Client: My target is an autotransporter-associated beta strand repeat-containing protein from Salmonella enterica, possibly a single domain of it.

Target sequence: ILTQQDGSTLTADLTATSGPAIRAKNVNLDGTLNVASPASQEPIRSTDDLISLALIESDNAISGDFDDITINGNAMNPDAFITVVGQKNVNDTHYDLVETLTWYADRDNAAIDAHGTFNLADADDSFTVNTVLENVDANSGWNGQSLTKTGAGTLILNAENTYTGSTTISEGTLIATNVEALGTGNVTDNATLEMNTGGDFDNAISGSGQVVKSGDKTLTLSGANSYSGATT

Starting minibinder: SLGPEEAAIAYYKEMPEILATKQAMSQQLQDMLDNADPNSPEDNQAIKDFGLELFAYRKEVRELIEEYKEAIEAQ

Modelled complex:
Amino acid sequence: ILTQQDGSTLTADLTATSGPAIRAKNVNLDGTLNVASPASQEPIRSTDDLISLALIESDNAISGDFDDITINGNAMNPDAFITVVGQKNVNDTHYDLVETLTWYADRDNAAIDAHGTFNLADADDSFTVNTVLENVDANSGWNGQSLTKTGAGTLILNAENTYTGSTTISEGTLIATNVEALGTGNVTDNATLEMNTGGDFDNAISGSGQVVKSGDKTLTLSGANSYSGATT
Amino acid sequence: SLGPEEAAIAYYKEMPEILATKQAMSQQLQDMLDNADPNSPEDNQAIKDFGLELFAYRKEVRELIEEYKEAIEAQ
Repeated sequence: ILTQQDGSTLTADLTATSGPAIRAKNVNLDGTLNVASPASQEPIRSTDDLISLALIESDNAISGDFDDITINGNAMNPDAFITVVGQKNVNDTHYDLVETLTWYADRDNAAIDAHGTFNLADADDSFTVNTVLENVDANSGWNGQSLTKTGAGTLILNAENTYTGSTTISEGTLIATNVEALGTGNVTDNATLEMNTGGDFDNAISGSGQVVKSGDKTLTLSGANSYSGATT
Repeated sequence: SLGPEEAAIAYYKEMPEILATKQAMSQQLQDMLDNADPNSPEDNQAIKDFGLELFAYRKEVRELIEEYKEAIEAQ
């Protein structure tokens, strides 16, 4: 029997490569899960770099969950667009430690609440989303539907996304690599929207920012556009 | 299959209504977003469902435009 008491801390190493850290007949969870991550780990640059670690295998269904998840002993920055969740399998007999987009954090027991803001603070930062962004349940801080890009860095959307809320570009660059990458809502571009794709782009674009066309294929802008920046 | 001139004529005949429907659906989604109670699971589900319909319709329209484009350019 494994019982994690309220007020106790279990530390898991995110870089562990062998089987589950814990095997038990019965598992009862409470308290804090602390994730240890080495400072020299390579930067995460895309959703393909996100990892999953088997943490617990239990013969019987795991009861409870951790009430807090910390990173290197600290609360996770709630503004991060990548977070860590504890994920139970369908039978509740496995508990995995999973890196995920914060967009999807509320599907599992997460270190932070879900949100749709991608802040890439440094101009040299970039991150590529290869997974589909769809509407999720709203929470007290986010409608579950809208994407906001902030910071001087670059966000790249490669998937055919179905979210219905607005896309707001406040700083830096958002690159869409297909005409379906910005969901079905309107786009407010106050910085740089780069369209690295051909085809017919239906979303309405507004704002003070510029629209940049890149790549070899012809792009048609067919939305009700009112942006005031340069088109290049 | 249609020749380039016949494809161009069919395009001009049929596409205005198709594009008007696409625009009306885009406006309907925006109206739903503007009027929704953000705390209503029912409103959010209706938005998600209609968003998926619009996504699918936009994709169908793009495919149709490519079919006409290929036919118009055929030699």

What is the site like?

Consultant: It is a spread of loops rich in threonine, asparagine and glycine, with the acidic Glu160, Glu180, Asp200 and Asp202 among them. Your helical binder has 75 residues, so every higher number belongs to the target. The structures and all effects on binding are computed rather than measured, and reflect how a prediction model judges the interface.

Client: What does the first step, L33F, do?

Consultant: Leu33, on helix 2, only grazes the target's Gln145 and Thr164. Predicted binding is much weaker with phenylalanine. No reliable pose emerges, so I can only infer that the ring is too bulky for this spot.

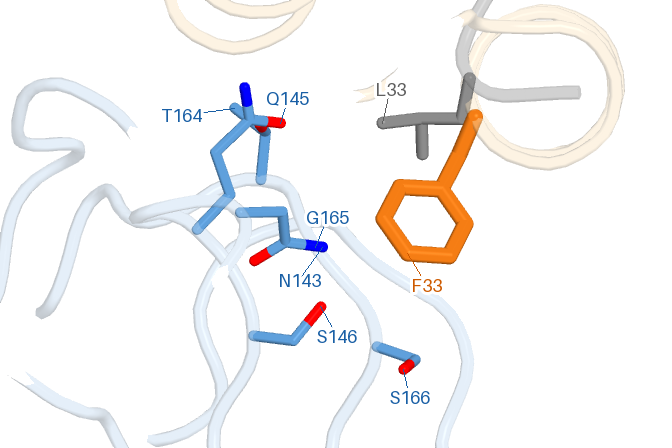
L33F is shown with the old side chain gray, the new one orange, and target residues, including Gln145, Thr164 and Gly165, blue. Throughout, dashed lines are the polar contacts of just the one model drawn; a bond that most other predictions lack is treated as absent in the text.

Client: And G51Q?

Consultant: Gly51, on helix 3, lies just within reach of the target's Thr164 and Thr184. The mutation is expected to hurt badly. The binder cannot be placed with confidence, perhaps because the helix passes too close to those threonines to fit a glutamine.

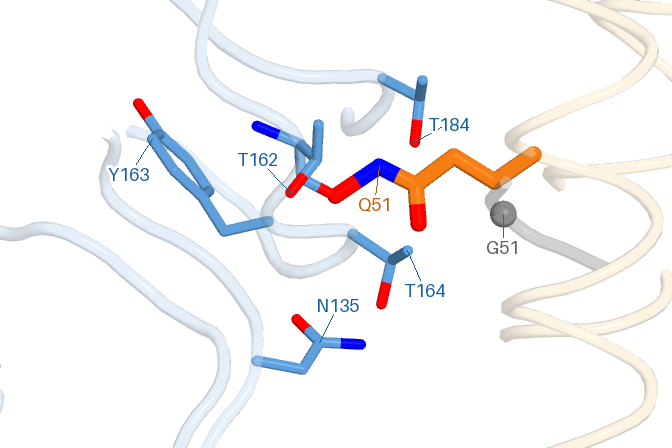
G51Q is shown with the target's Thr162, Thr164 and Thr184.

Client: What about M15N and Y68F together?

Consultant: Neither Met15, in a binder loop, nor Tyr68, on helix 3, has a lasting contact with the target. Predicted affinity increases, and the pair joins the baseline, the best design so far. The new residues also stay off the target, but on helix 1, Glu5 gains contact with Thr218 and a backbone hydrogen bond to Thr220, while Ala8 settles against Thr220. The effect seems indirect, and neither mutation can be credited alone.

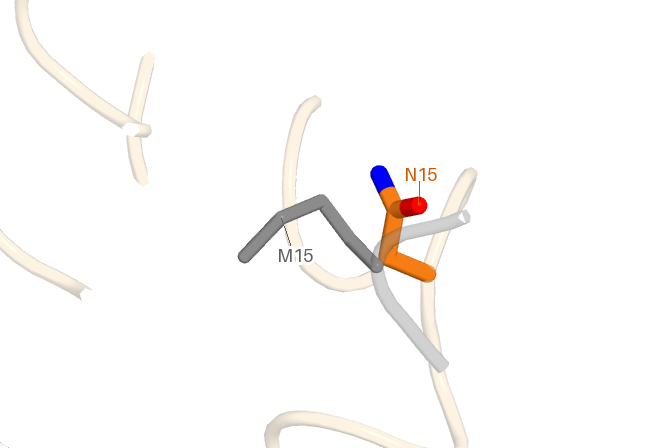
M15N is shown, with no target residue near enough to draw.

Client: How does R58T fare on that baseline?

Consultant: Arg58, on helix 3, rests against the target's Asp202. Threonine is predicted to be very damaging. There is no trustworthy pose to inspect, but losing a long, positive side chain beside an aspartate is a plausible cause.

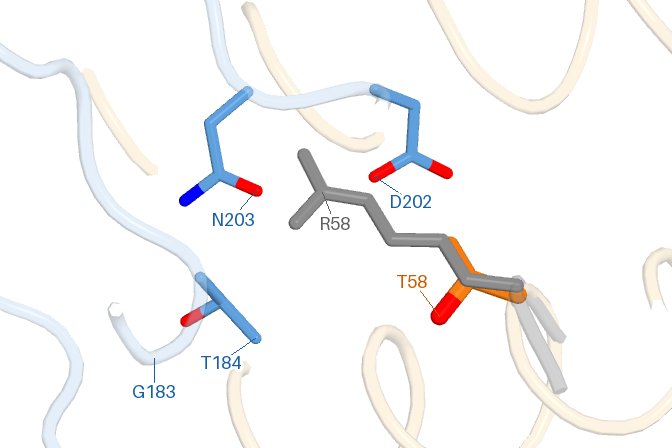
R58T is shown with the target's Thr184, Asp202 and Asn203.

Client: And R58Y?

Consultant: This replaces the same arginine next to Asp202, and predicted affinity decreases sharply. Tyrosine reaches both Asp202 and Thr184, while the binder's Phe55 loses touch with Glu160. Contact alone seems insufficient here, which points toward a role for charge.

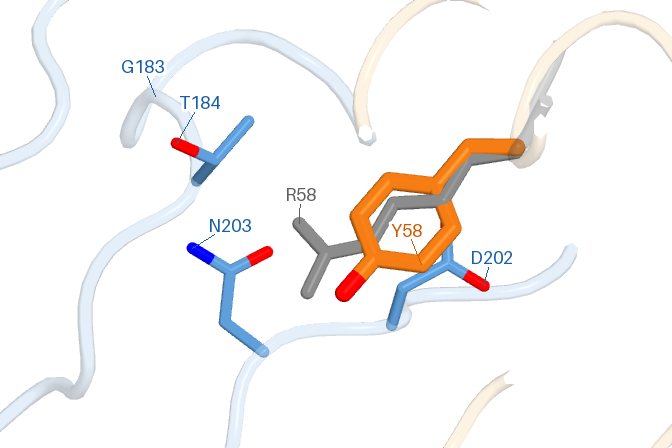
R58Y appears beside the target's Gly183, Thr184 and Asp202.

Client: What happens with I47K?

Consultant: Ile47, on helix 3, sits against the target's Thr164. The lysine variant is expected to be a far weaker binder. Lys47 lies against Gln145 instead, and the hydrogen bond from the binder's Asn44 to Gln145 disappears. A flexible, charged chain may fit this neutral patch less well than a compact, nonpolar one.

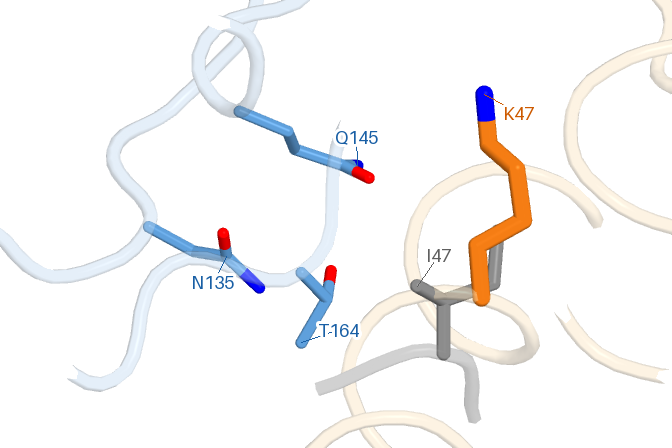
I47K is shown with the target's Asn135, Gln145 and Thr164.

Client: What about P4R?

Consultant: Pro4, early in helix 1, touches the target's Thr218. Arginine is predicted to be tolerated, with no real gain, so the baseline keeps proline. Arg4 finds no steady partner, and the backbone hydrogen bond from Glu5 to Thr220 goes, suggesting that these contacts contribute little in this design.

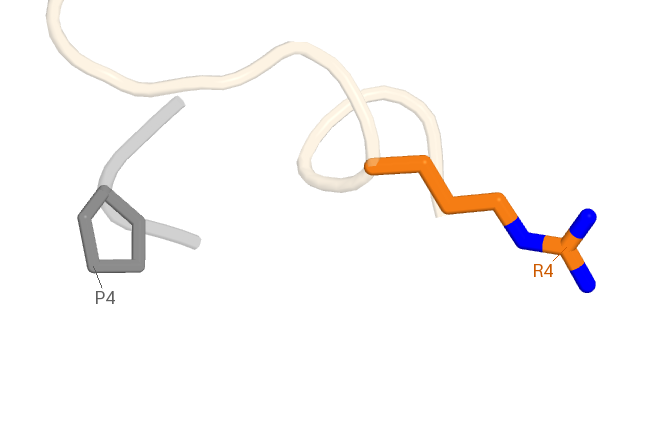
P4R is shown with the old binder laid onto the new pose and no target residue close enough to draw.

Client: And R58I?

Consultant: Again the residue replaced is the arginine lying against Asp202. Predicted binding is far weaker, and no dependable pose results. Small polar, aromatic and branched nonpolar replacements all fare badly, so the position probably needs arginine's combination of reach and positive charge.

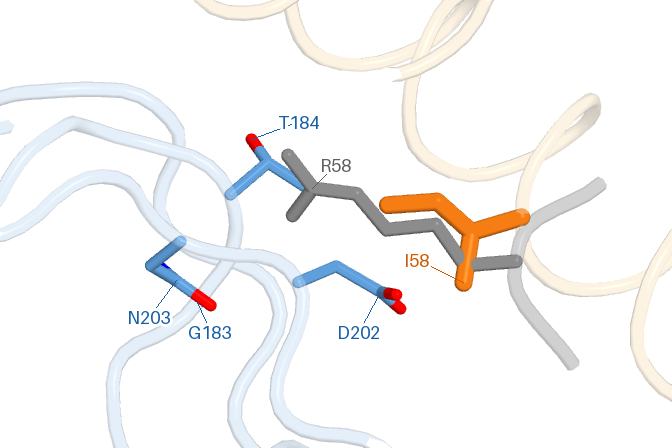
R58I appears with the target's Gly183, Asp202 and Asn203.

Client: What comes of combining L29R and L33D?

Consultant: On helix 2, Leu29 covers the target's Thr164 and Thr184, while Leu33 brushes Gln145, Thr164 and Gly165. This step is expected to hurt greatly. Both new residues hydrogen-bond to Ser166, and Arg29 also bonds to the backbone of Thr164 and Thr184. However, the binder shifts, loosening helix 1 from Thr220 and breaking the hydrogen bond from Lys22 to Ser222. The new polar contacts may come at the expense of the overall fit, though the two mutations' effects cannot be separated.

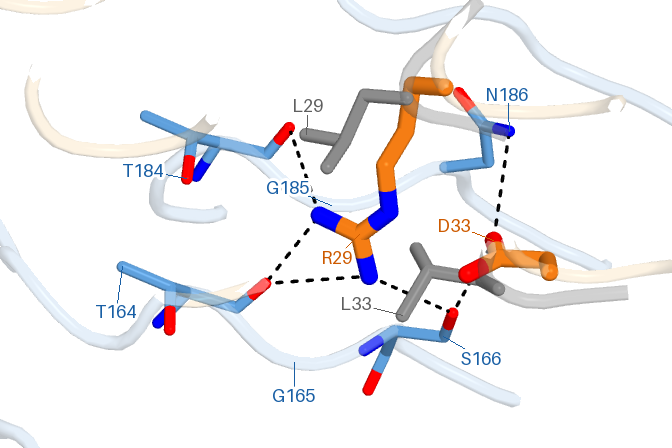
L29R and L33D are shown near the target's Thr164, Ser166 and Thr184, with the old binder laid onto the new pose.

Client: How about I47Y?

Consultant: The baseline still has Ile47 against Thr164, and tyrosine is predicted to be highly damaging. It keeps that contact, adds Gln145 and Gly165, and hydrogen-bonds to Asn143. Further along helix 3, though, Leu52 leaves Thr162, and both Phe55 and Lys59 lose Glu160. Like lysine, the larger residue may disturb how the helix sits.

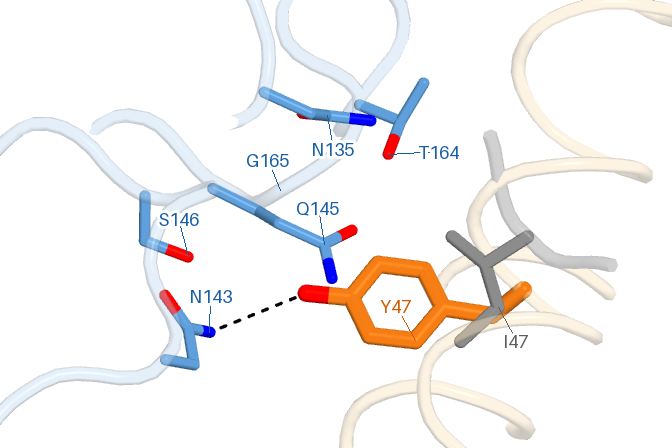
I47Y is shown with the target's Asn143, Gln145, Thr164 and Gly165.

Client: What does F55R do?

Consultant: Phe55, on helix 3, lies among the target's Glu160, Thr162, Glu180 and Thr184. Predicted binding is stronger, and the mutation is carried forward. Arg55 still touches both threonines and forms a salt bridge with Glu180. Elsewhere, some nonpolar contacts with Thr162 and Thr164 go, while Leu33, Pro38 and Arg58 gain contacts. Arginine probably suits this spot because its stem can pack while its tip pairs with an acid.

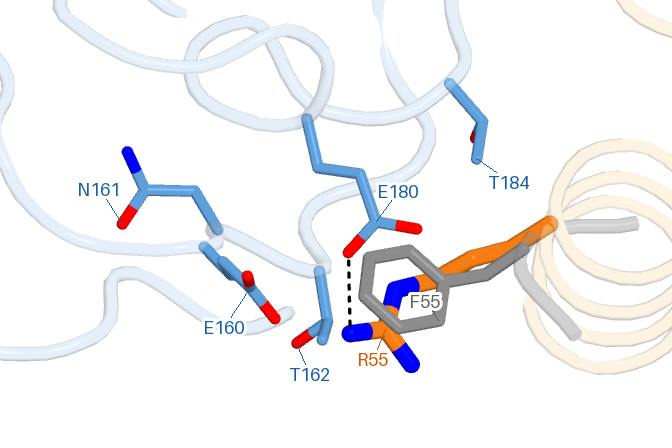
F55R appears among the target's Glu160, Thr162, Glu180 and Thr184.

Client: And R62I?

Consultant: Arg62, on helix 3, forms salt bridges with the target's Glu180 and Asp202 and touches Val179 and Asp200. With isoleucine, predicted affinity decreases steeply. Ile62 makes no lasting contact, presumably being too short and lacking the charge. Arg58 picks up a salt bridge with Asp202, but that apparently does not compensate.

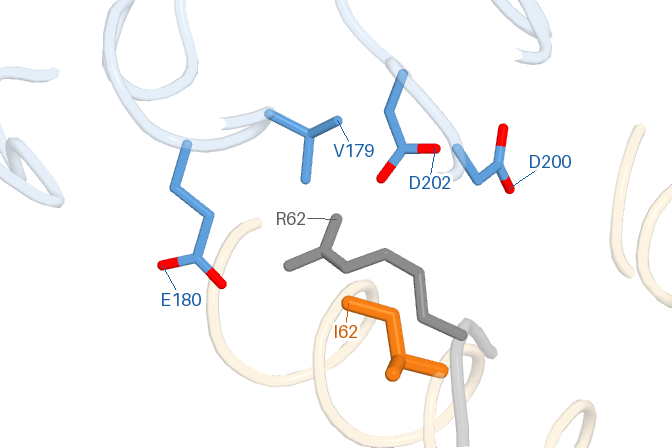
R62I is shown with the target's Val179, Glu180, Asp200 and Asp202.

Client: What about A8V?

Consultant: Ala8, on helix 1, meets the target's Thr220. Predicted binding is essentially unchanged, so alanine stays. Valine keeps that contact and also reaches Asp200, suggesting there is room for a little more bulk but no reward for it.

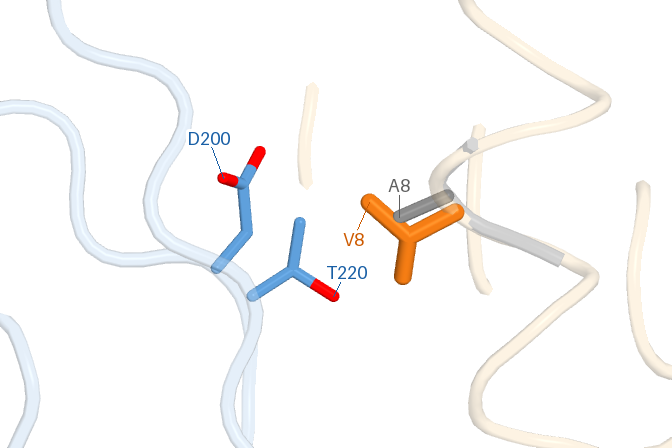
A8V appears beside the target's Asp200 and Thr220.

Client: How does L52R fare?

Consultant: In this baseline, Leu52 on helix 3 only skims Thr162 and Thr164. The mutation is expected to neither help nor hurt, and it is not kept. Arg52 has no steady target partner, and contacts gained and lost elsewhere may cancel out. Extra positive charge seems to offer little without an acid to pair with.

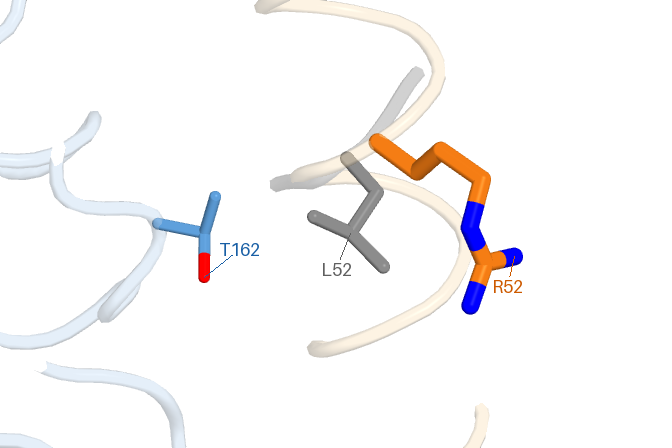
L52R is shown with the target's Thr162.

Client: And E5G?

Consultant: Glu5, on helix 1, leans on the target's Thr218. The glycine variant is expected to be a stronger binder and becomes the baseline. The backbone of Gly5 hydrogen-bonds to Thr218 and Thr220, including a bond to the main chain of Thr218. Nearby, Pro4 gains Gly199 and Lys217, and Glu6 bonds to Thr218, although Arg62 loses touch with Asp200. Removing the side chain probably lets the start of the helix approach more closely.

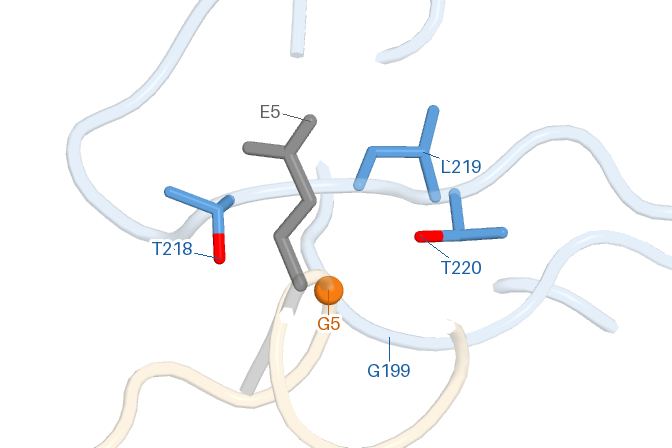
E5G is shown with the target's Gly199, Thr218, Leu219 and Thr220.

Client: What happens with K59N?

Consultant: Lys59, on helix 3, forms salt bridges with the target's Glu160 and Glu180. Predicted affinity stays about level, so lysine remains. Asn59 hydrogen-bonds to Glu180, which suggests that a neutral polar contact can suffice here, perhaps because Arg55 and Arg62 already pair with that acid.

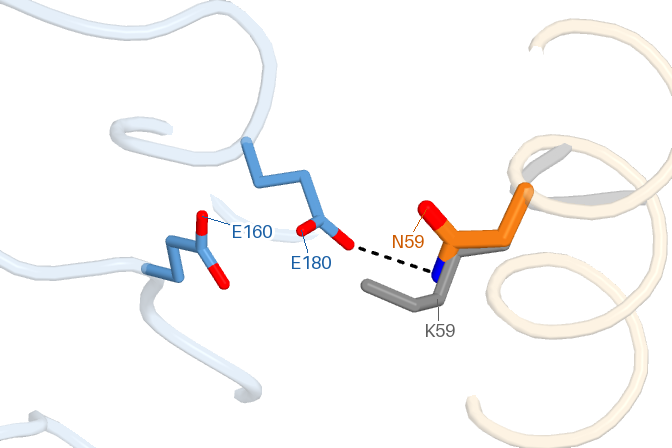
K59N appears beside the target's Glu160 and Glu180.

Client: Which design comes out best overall?

Consultant: It is the one carrying E5G, M15N, F55R and Y68F. Its predicted binding is far stronger than the starting design's, and its interface is modelled with confidence.

Final sequence: SLGPGEAAIAYYKENPEILATKQAMSQQLQDMLDNADPNSPEDNQAIKDFGLELRAYRKEVRELIEEFKEAIEAQ

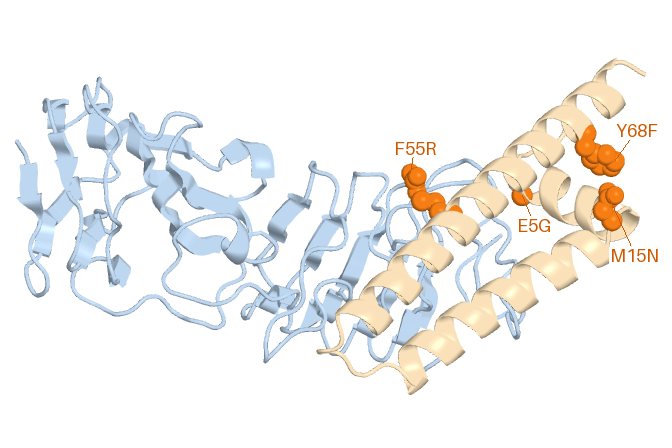
The final complex is shown with the target pale blue, the binder pale orange, and the side chains that differ from the start as orange spheres.

Client: So what does this target want from a binder?

Consultant: The predictions favor arginines at binder positions 55, 58 and 62, along one face of helix 3, facing the acidic patch around the target's Glu180 and Asp202. Lys22 also pairs with Asp200 and Asp202, though no step tests it. Position 59 accepts either lysine or asparagine.

Around the target's Thr164 and Thr184, they favor a close fit, with glycine at 51 and aliphatic side chains at 29, 33 and 47, although position 29 is only changed alongside 33. At Thr218 and Thr220, they favor glycine at position 5, whose backbone supplies the hydrogen bonds. Asn15 and Phe68 are favored as a pair, away from the interface, while positions 4, 8 and 52 show some latitude.

The changes to avoid are neutral replacements for Arg58 or Arg62, and larger or charged residues in the close-fitting patch. Even when those add local hydrogen bonds, contacts elsewhere are lost and predicted binding is much weaker.